Biochemist: What are we starting from? The target is a core-binding (CB) domain-containing protein from Streptomyces, and the binder is a 64-residue minibinder.

Target: MPYDRWHKSRPKDGESTCKEHGKVPTRDHGTGKRWQARWRNREDVQQTELFRTEVEARRHETKMRSGVDDGSYINPRAGEVRVSELALTWLKGHEHKNPRTYRRHKERILLHVVTTAVGKMRVKDVNASSLLDWLHDRRRLLESSTLRLVFDNLRAVFDLAVDDSLIPKNPCLAKSVQDAKPKR

Starting binder: QSFSEEDRDKIMDILEALAIALVKAMDRKDESGSEEDQEEVERLEKLLQKVQKIYMEYQKANAQ

Predicted complex (target, then binder):
Amino acid sequence: MPYDRWHKSRPKDGESTCKEHGKVPTRDHGTGKRWQARWRNREDVQQTELFRTEVEARRHETKMRSGVDDGSYINPRAGEVRVSELALTWLKGHEHKNPRTYRRHKERILLHVVTTAVGKMRVKDVNASSLLDWLHDRRRLLESSTLRLVFDNLRAVFDLAVDDSLIPKNPCLAKSVQDAKPKR
Amino acid sequence: QSFSEEDRDKIMDILEALAIALVKAMDRKDESGSEEDQEEVERLEKLLQKVQKIYMEYQKANAQ
């Protein structure tokens, strides 16, 4: 059950109730978001998040508890990282490799992912339509073989997002995106 | 018409630094909501796009 921040859970007998809700208020009554969702992560640490309504908070608790139970837990703020940030992290992981390969990865990522509209999006917000728009835009600038290499790099960035539990599924794998990707 | 390898590396370093600065500015703007922070985001976006466009134009003109 979500926690009601605006009212006491265990009021003493004889305490005055608020007119709006008929419950004994706390000092936080009427301030901020009323409902606190509460759940425990896989490390048995209590997590919390505030919501305006009880329904939103209860839905979030159910989602988080279900994910923890079946091992598909996703941190509720995980997908708020930007694609550009994740792409730069991915690129850093290649820094110790062959210098020529690293330079090519860096060029592709910086020119066609990080500095583009998709790079500004939060990872959780990227869908098939976003990727189709990105492919259409880049196709105007790049030969098919080069665009495929860039697409493969972006897919690897979203694979990292899945590996780090930032999103549940790689959006590059959508059928419409797979059908639209350039041939090798 | 074409860049030397040293020039390419310098431009790539500039693009990376601008991209990092832009991300930080976008996060500050999301936190503060101020017009000053929004103006900085717009300034960095314009500068980044200008550098990117210049690099891509030279890259297209590059003879192998």
């Amino acid at each position: 059950m979500p926690y009601d921040r605006w009212h006491k859970s265990r009021p003493k007998d004889g305490e005055s109730t608020c007119k709006e809700h008929g419950k004994v208020p706390t000092r936080d009554h009427g301030t901020g978001k009323r409902w606190q969702a509460r759940w425990r992560n896989r490390e048995d640490v209590q997590q919390t998040e505030l919501f305006r309504t009880e329904v939103e908070a209860r839905r979030h608790e159910t989602k988080m508890r279900s994910g923890v139970d079946d091992g598909s837990y996703i941190n509720p703020r995980a997908g708020e990282v930007r694609v550009s940030e994740l792409a730069l992290t991915w690129l850093k992981g290649h820094e110790h490799k062959n210098p020529r390969t690293y330079r090519r990865h860096k060029e592709r990522i910086l020119l066609h992912v990080v500095t583009t509209a998709v790079g500004k999006m939060r990872v959780k917000d990227v869908n098939a339509s976003s990727l189709l728009d990105w492919l259409h835009d880049r196709r105007r600038l790049l030969e098919s073989s080069t665009l495929r290499l860039v697409f493969d790099n972006l897919r690897a960035v979203f694979d990292l997002a899945v590996d780090d539990s930032l999103i549940p599924k790689n959006p590059c794998l959508a059928k419409s995106v797979q059908d639209a990707k350039p041939k090798r | 018409q074409s860049f030397s390898e040293e020039d390419r590396d310098k431009i790539m370093d500039i693009l990376e630094a601008l991209a990092i600065a832009l991300v930080k500015a976008m996060d500050r703007k999301d936190e503060s909501g101020s017009e000053e922070d929004q103006e900085e985001v717009e300034r960095l976006e314009k500068l980044l796009q200008k550098v990117q466009k210049i690099y891509m134009e030279y890259q297209k003109a590059n003879a192998q």

Structural biologist: Every structure and binding outcome here is computed, and none is measured. The binder lays two helices against the target. On the first, Met12 packs against the target's Glu107, Leu110 and Leu111, while acidic side chains pair with its Arg82, Arg103, Lys106 and Arg122. The second reaches the target's Glu107, Leu111, Thr115 and Lys120.

Biochemist: What happens with arginine 8 to glutamine and valine 23 to isoleucine, both on the binder's first helix?

Structural biologist: That variant is expected to be a stronger binder, and it becomes the parent. Arg8 has no stable contact, whereas Gln8 hydrogen bonds to the target's Arg103, which the binder's Glu5 and Met12 now pack against too. Ile23 keeps valine's contact with the target's Glu85 and also reaches Ser84. Removing a positive charge near Arg103 may help, as may the extra carbon, but their effects can't be separated.

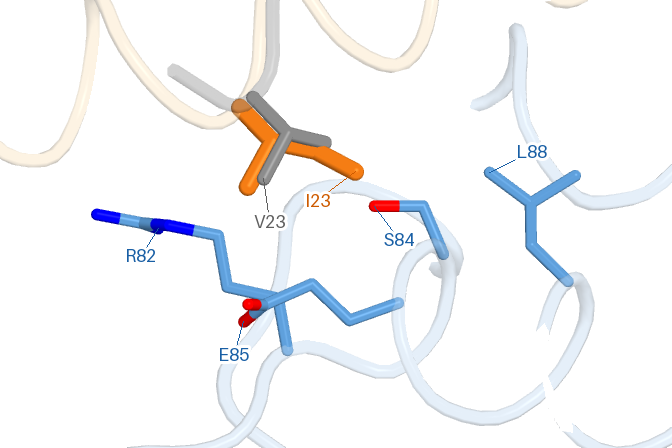
Valine 23 to isoleucine beside the target's Arg82, Ser84, Glu85 and Leu88, with the old side chain gray, the new one orange and target residues blue. Throughout, dashed lines are the polar contacts of just the one model drawn; a bond that most other predictions lack is treated as absent in the text.

Biochemist: And glutamine 59 to lysine, on the second helix?

Structural biologist: Predicted binding is about the same, so the parent stays. A hydrogen bond to the target's Glu107 becomes a salt bridge, while the binder's Met12 loses contact with Arg103. Water competes for surface charges, which may be why the new pairing adds nothing evident.

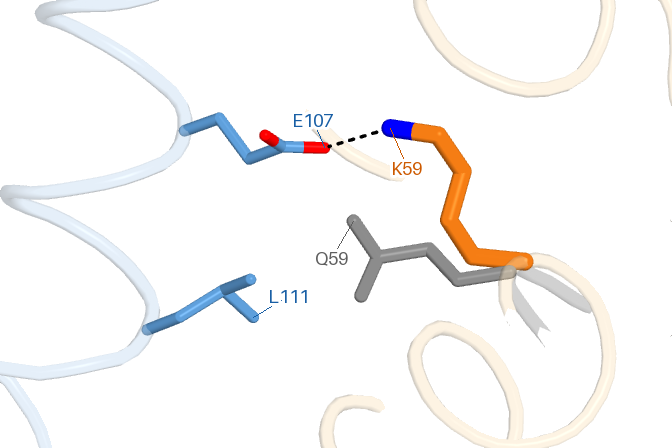
Glutamine 59 to lysine, with the target's Glu107 and Leu111.

Biochemist: How about alanine 19 to serine with glutamate 45 to arginine?

Structural biologist: We expect a weaker binder. Ala19, on the first helix, only grazes the target's Val114, and serine just adds a light touch on Thr115. On the second helix, Arg45 still lies against the target's Lys120 but loses glutamate's salt bridge. Placing two positive groups together is the likelier cause, though serine could contribute.

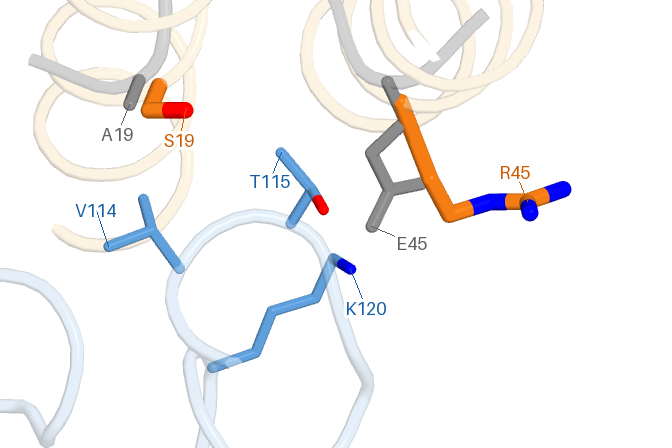
Alanine 19 to serine and glutamate 45 to arginine, with the target's Val114, Thr115 and Lys120.

Biochemist: What about glutamine 52 to tyrosine and tyrosine 55 to phenylalanine, on the second helix?

Structural biologist: There's no real change in expected binding, and neither is kept. Like glutamine, Tyr52 hydrogen bonds to the target's Leu111 backbone and rests on Thr115. It also packs on Leu111, and swaps a hydrogen bond with Thr115 for one with Arg138. Phe55 stays against Leu111 but, lacking the hydroxyl, lets go of Glu107. The gains and losses may cancel.

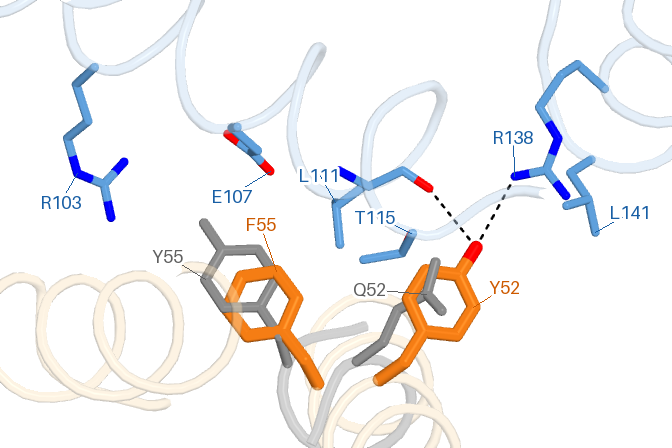
Glutamine 52 to tyrosine and tyrosine 55 to phenylalanine, with target residues including Glu107, Leu111, Thr115 and Arg138.

Biochemist: Where do glutamate 16 to asparagine and tyrosine 55 to aspartate lead?

Structural biologist: To what is expected to be a much weaker binder. In the parent, Glu16 on the first helix pairs with the target's Lys106 and lies against Leu88 and Leu110, while Tyr55 engages Glu107 and Leu111. The variant can't be placed reliably, so its contacts are unknown. Plausibly, the shorter side chains give up packing on both helices, and aspartate brings a negative charge near Glu107.

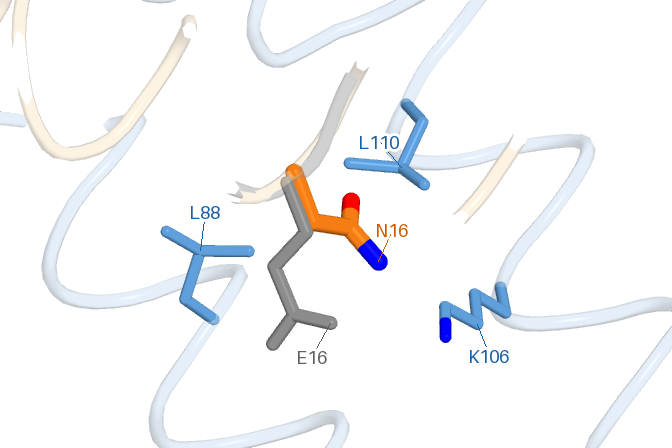
Glutamate 16 to asparagine, with the variant laid onto the parent's pose beside the target's Leu88, Lys106 and Leu110.

Biochemist: And glutamate 45 to aspartate alone?

Structural biologist: This one is expected to be a stronger binder and is the new parent. Aspartate keeps the salt bridge to the target's Lys120 without packing against it. Nearby, the binder's Gln49 gains a hydrogen bond to the Thr115 backbone, and Gln52 trades its hydrogen bond to Thr115 for packing on Leu111. The shorter acid perhaps lets the second helix settle more favorably.

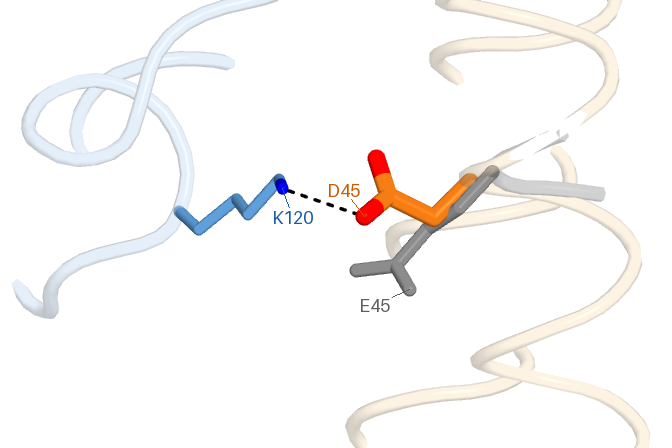
Glutamate 45 to aspartate, with the target's Lys120.

Biochemist: What does aspartate 13 to asparagine do, on the first helix?

Structural biologist: It leaves predicted binding essentially level, and isn't kept. The salt bridge to the target's Lys106 becomes a hydrogen bond. The binder's Glu16 also pairs with that lysine, which may make this charge dispensable.

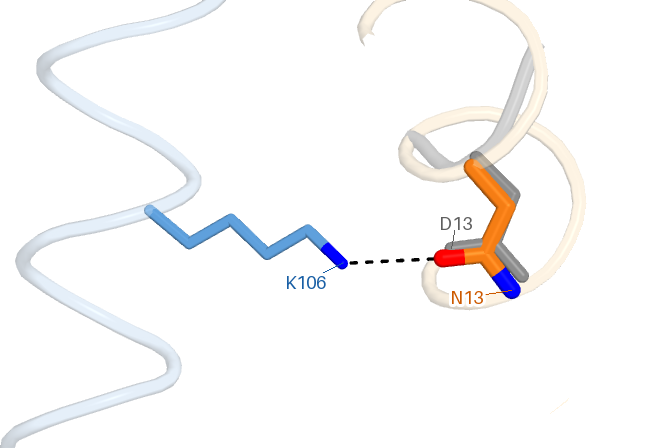
Aspartate 13 to asparagine, with the target's Lys106.

Biochemist: Suppose we take isoleucine 23 to glutamate and tyrosine 55 to isoleucine?

Structural biologist: A weaker binder is expected. Glu23 loses the target's Ser84 and sets its negative charge beside Glu85. Ile55 retains Leu111 but loses tyrosine's packing and hydrogen bond with Glu107. Charge repulsion and the loss of the ring are both reasonable explanations.

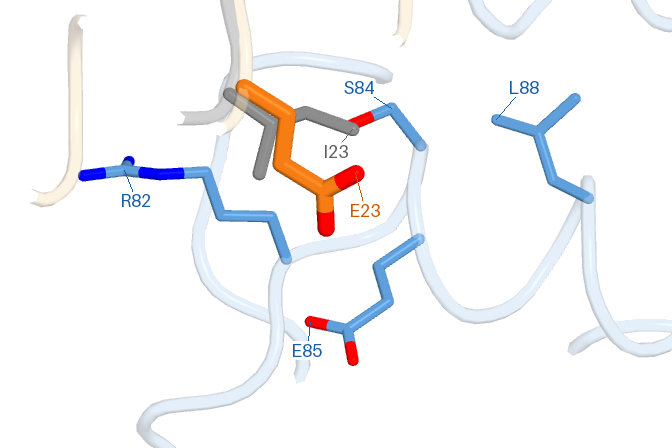
Isoleucine 23 to glutamate, with the target's Arg82, Ser84, Glu85 and Leu88.

Biochemist: And methionine 12 to glutamine with glutamate 16 to glutamine?

Structural biologist: That variant is expected to be a weaker binder too. Gln12 keeps methionine's contacts with the target's Lys106, Glu107 and Leu110 but loses Arg103, as does the binder's Gln8. Gln16 packs on Leu88 as well as Leu110, but offers Lys106 a hydrogen bond in place of a salt bridge. This patch may prefer a nonpolar side chain at 12, a charge at 16, or both.

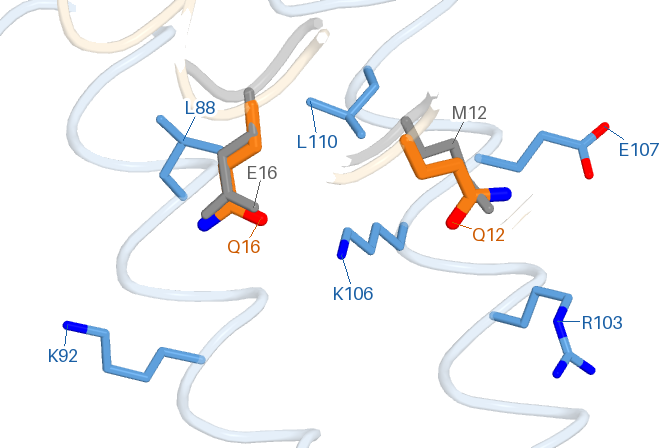
Methionine 12 to glutamine and glutamate 16 to glutamine, with target residues including Leu88, Arg103, Lys106, Glu107 and Leu110.

Biochemist: How do serine 4 to threonine and glutamine 52 to alanine fare?

Structural biologist: Together they give what is expected to be a stronger binder, which takes over as parent. Position 4, in a loop, has no lasting target contact either way. Ala52 only brushes the target's Leu111 and Thr115, giving up glutamine's packing and its hydrogen bond to the Leu111 backbone. The contacts don't explain the gain. Alanine does favor helices, but neither mutation is tested alone.

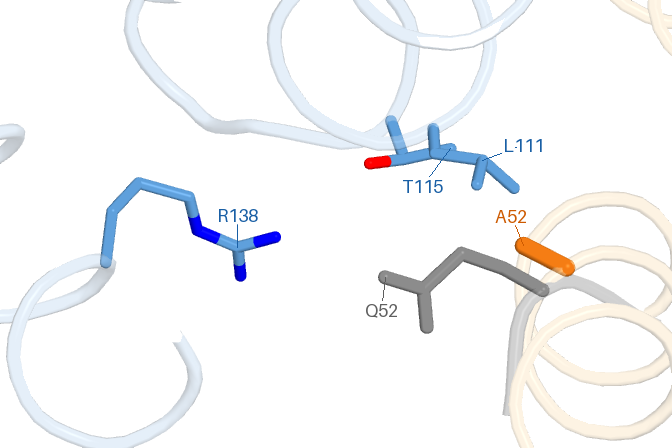
Glutamine 52 to alanine, with the target's Leu111, Thr115 and Arg138.

Biochemist: What about aspartate 9 to alanine with aspartate 45 to asparagine?

Structural biologist: Expected binding holds roughly steady, and the parent stands. Ala9, on the first helix, loses the salt bridge to the target's Arg103, and Asn45 holds Lys120 through a hydrogen bond instead of a charge pair. The binder's Met12 gains packing on Leu111, which might compensate. Neither charge appears essential here.

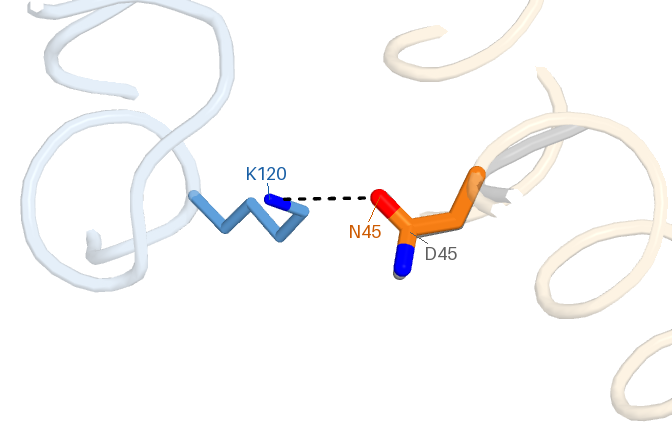
Aspartate 45 to asparagine, with the target's Lys120.

Biochemist: And aspartate 13 to valine with leucine 48 to aspartate?

Structural biologist: The prediction is for a comparable binder, so neither is carried forward. Val13 loses the salt bridge to the target's Lys106 and finds no steady partner. On the second helix, Leu48 packs on the target's Thr115, while aspartate only skims Val114 and Thr115. Both original contacts seem to contribute little.

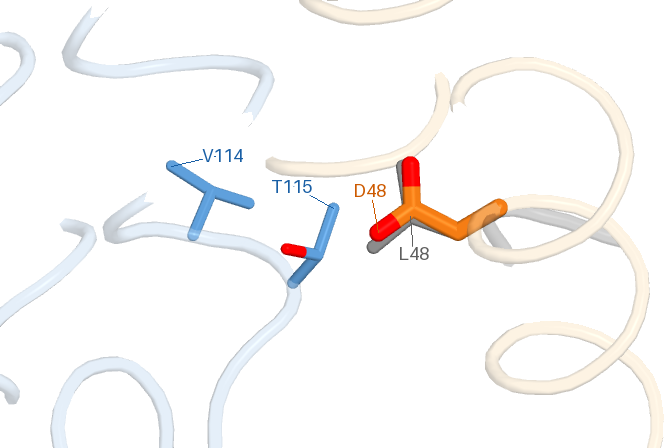
Leucine 48 to aspartate, with the target's Val114 and Thr115.

Biochemist: What comes of leucine 15 to phenylalanine and methionine 26 to glutamine, on the first helix?

Structural biologist: The result is expected to be a weaker binder. Phe15 extends leucine's contact with the target's Leu110 to Leu111 and Thr115. Met26 lies against the target's Arg82 and Lys120, but glutamine keeps only Arg82. The ring may crowd the interface, or methionine may better suit the hydrocarbon stems of those basic residues.

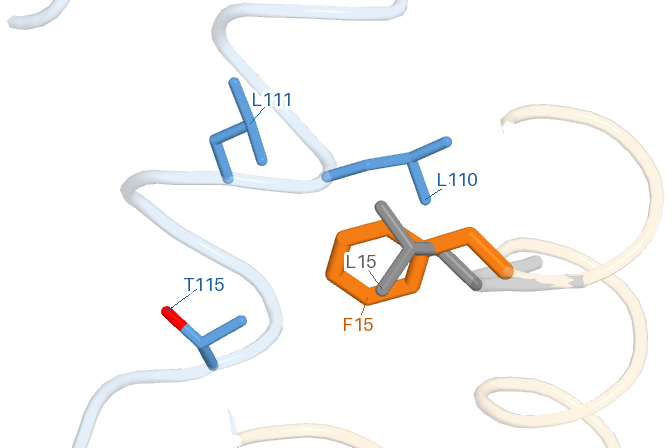
Leucine 15 to phenylalanine, with the target's Leu110, Leu111 and Thr115.

Biochemist: How about glutamine 49 to phenylalanine with tyrosine 55 to arginine?

Structural biologist: Here we expect a weaker binder. Phe49 can't make glutamine's hydrogen bond to the target's Thr115 backbone and finds no stable substitute. Arg55 stays on Leu111 and forms a salt bridge with Glu107, but tyrosine's packing on Glu107 goes, as does the hydrogen bond from the binder's Gln59. The new charge pair apparently can't offset those losses.

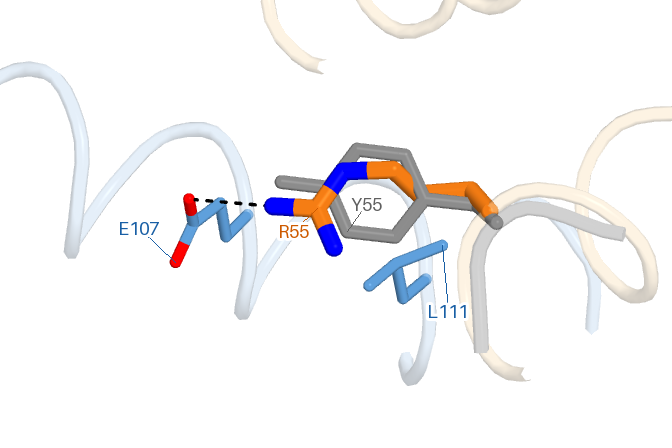
Tyrosine 55 to arginine, with the target's Glu107 and Leu111.

Biochemist: And aspartate 27 to valine with tyrosine 55 to glutamate?

Structural biologist: It is expected to be a weaker binder than the parent. Val27, on the first helix, loses the salt bridge to the target's Arg82. Glu55 keeps Leu111 but no longer engages Glu107, whose charge it shares. The binder's Met26 also slips off Lys120. Either mutation could be responsible.

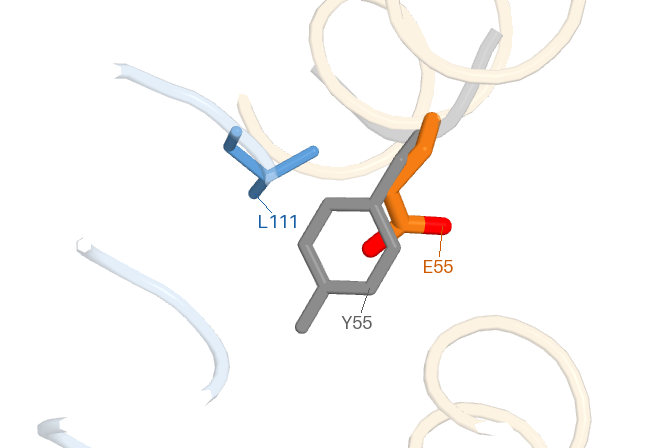
Tyrosine 55 to glutamate beside the target's Leu111, with the parent laid onto the variant's pose.

Biochemist: Which design comes out best overall?

Structural biologist: The one combining serine 4 to threonine, arginine 8 to glutamine, valine 23 to isoleucine, glutamate 45 to aspartate and glutamine 52 to alanine. It is expected to be a much stronger binder than the start, and its interface is modelled with confidence.

Final binder: QSFTEEDQDKIMDILEALAIALIKAMDRKDESGSEEDQEEVERLDKLLQKVAKIYMEYQKANAQ

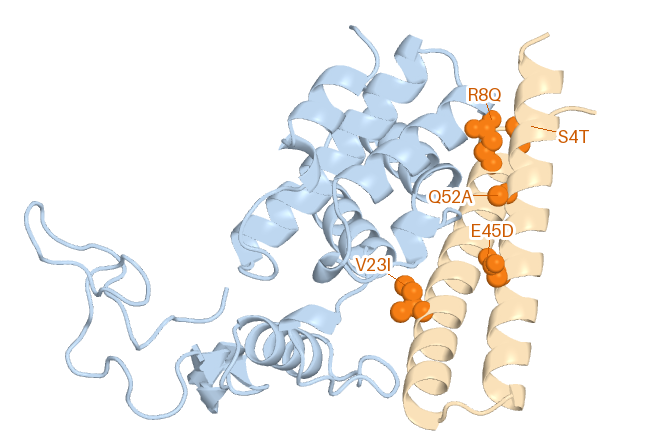
The whole final complex, with the target pale blue, the binder pale orange and side chains that differ from the start as orange spheres.

Biochemist: So what does this target want from a binder?

Structural biologist: The predictions favor nonpolar packing flanked by acids, although most of the evidence comes from paired mutations. On the binder's first helix, that means Met12 and Leu15 against the target's Leu110, Ile23 against Ser84 and Glu85, and Met26 against Arg82 and Lys120. Glu16 pairs with the target's Lys106, and Asp27 and Asp30 with Arg82, though Asp30 is never varied.

On the second helix, they favor aspartate over glutamate at 45, facing the target's Lys120, which is the only gain traced to a single mutation. They also favor Gln49 at the Thr115 backbone and an aromatic ring at 55 against Leu111: every non-aromatic replacement there belongs to a variant predicted to be weaker. Alanine suffices at 52, and binder positions 9, 13, 48 and 59 tolerate the changes tried.

The predictions argue against a positive charge facing the target's Lys120, an acid beside its Glu85 or Glu107, and swapping the binder's methionines or Glu16 for neutral polar side chains.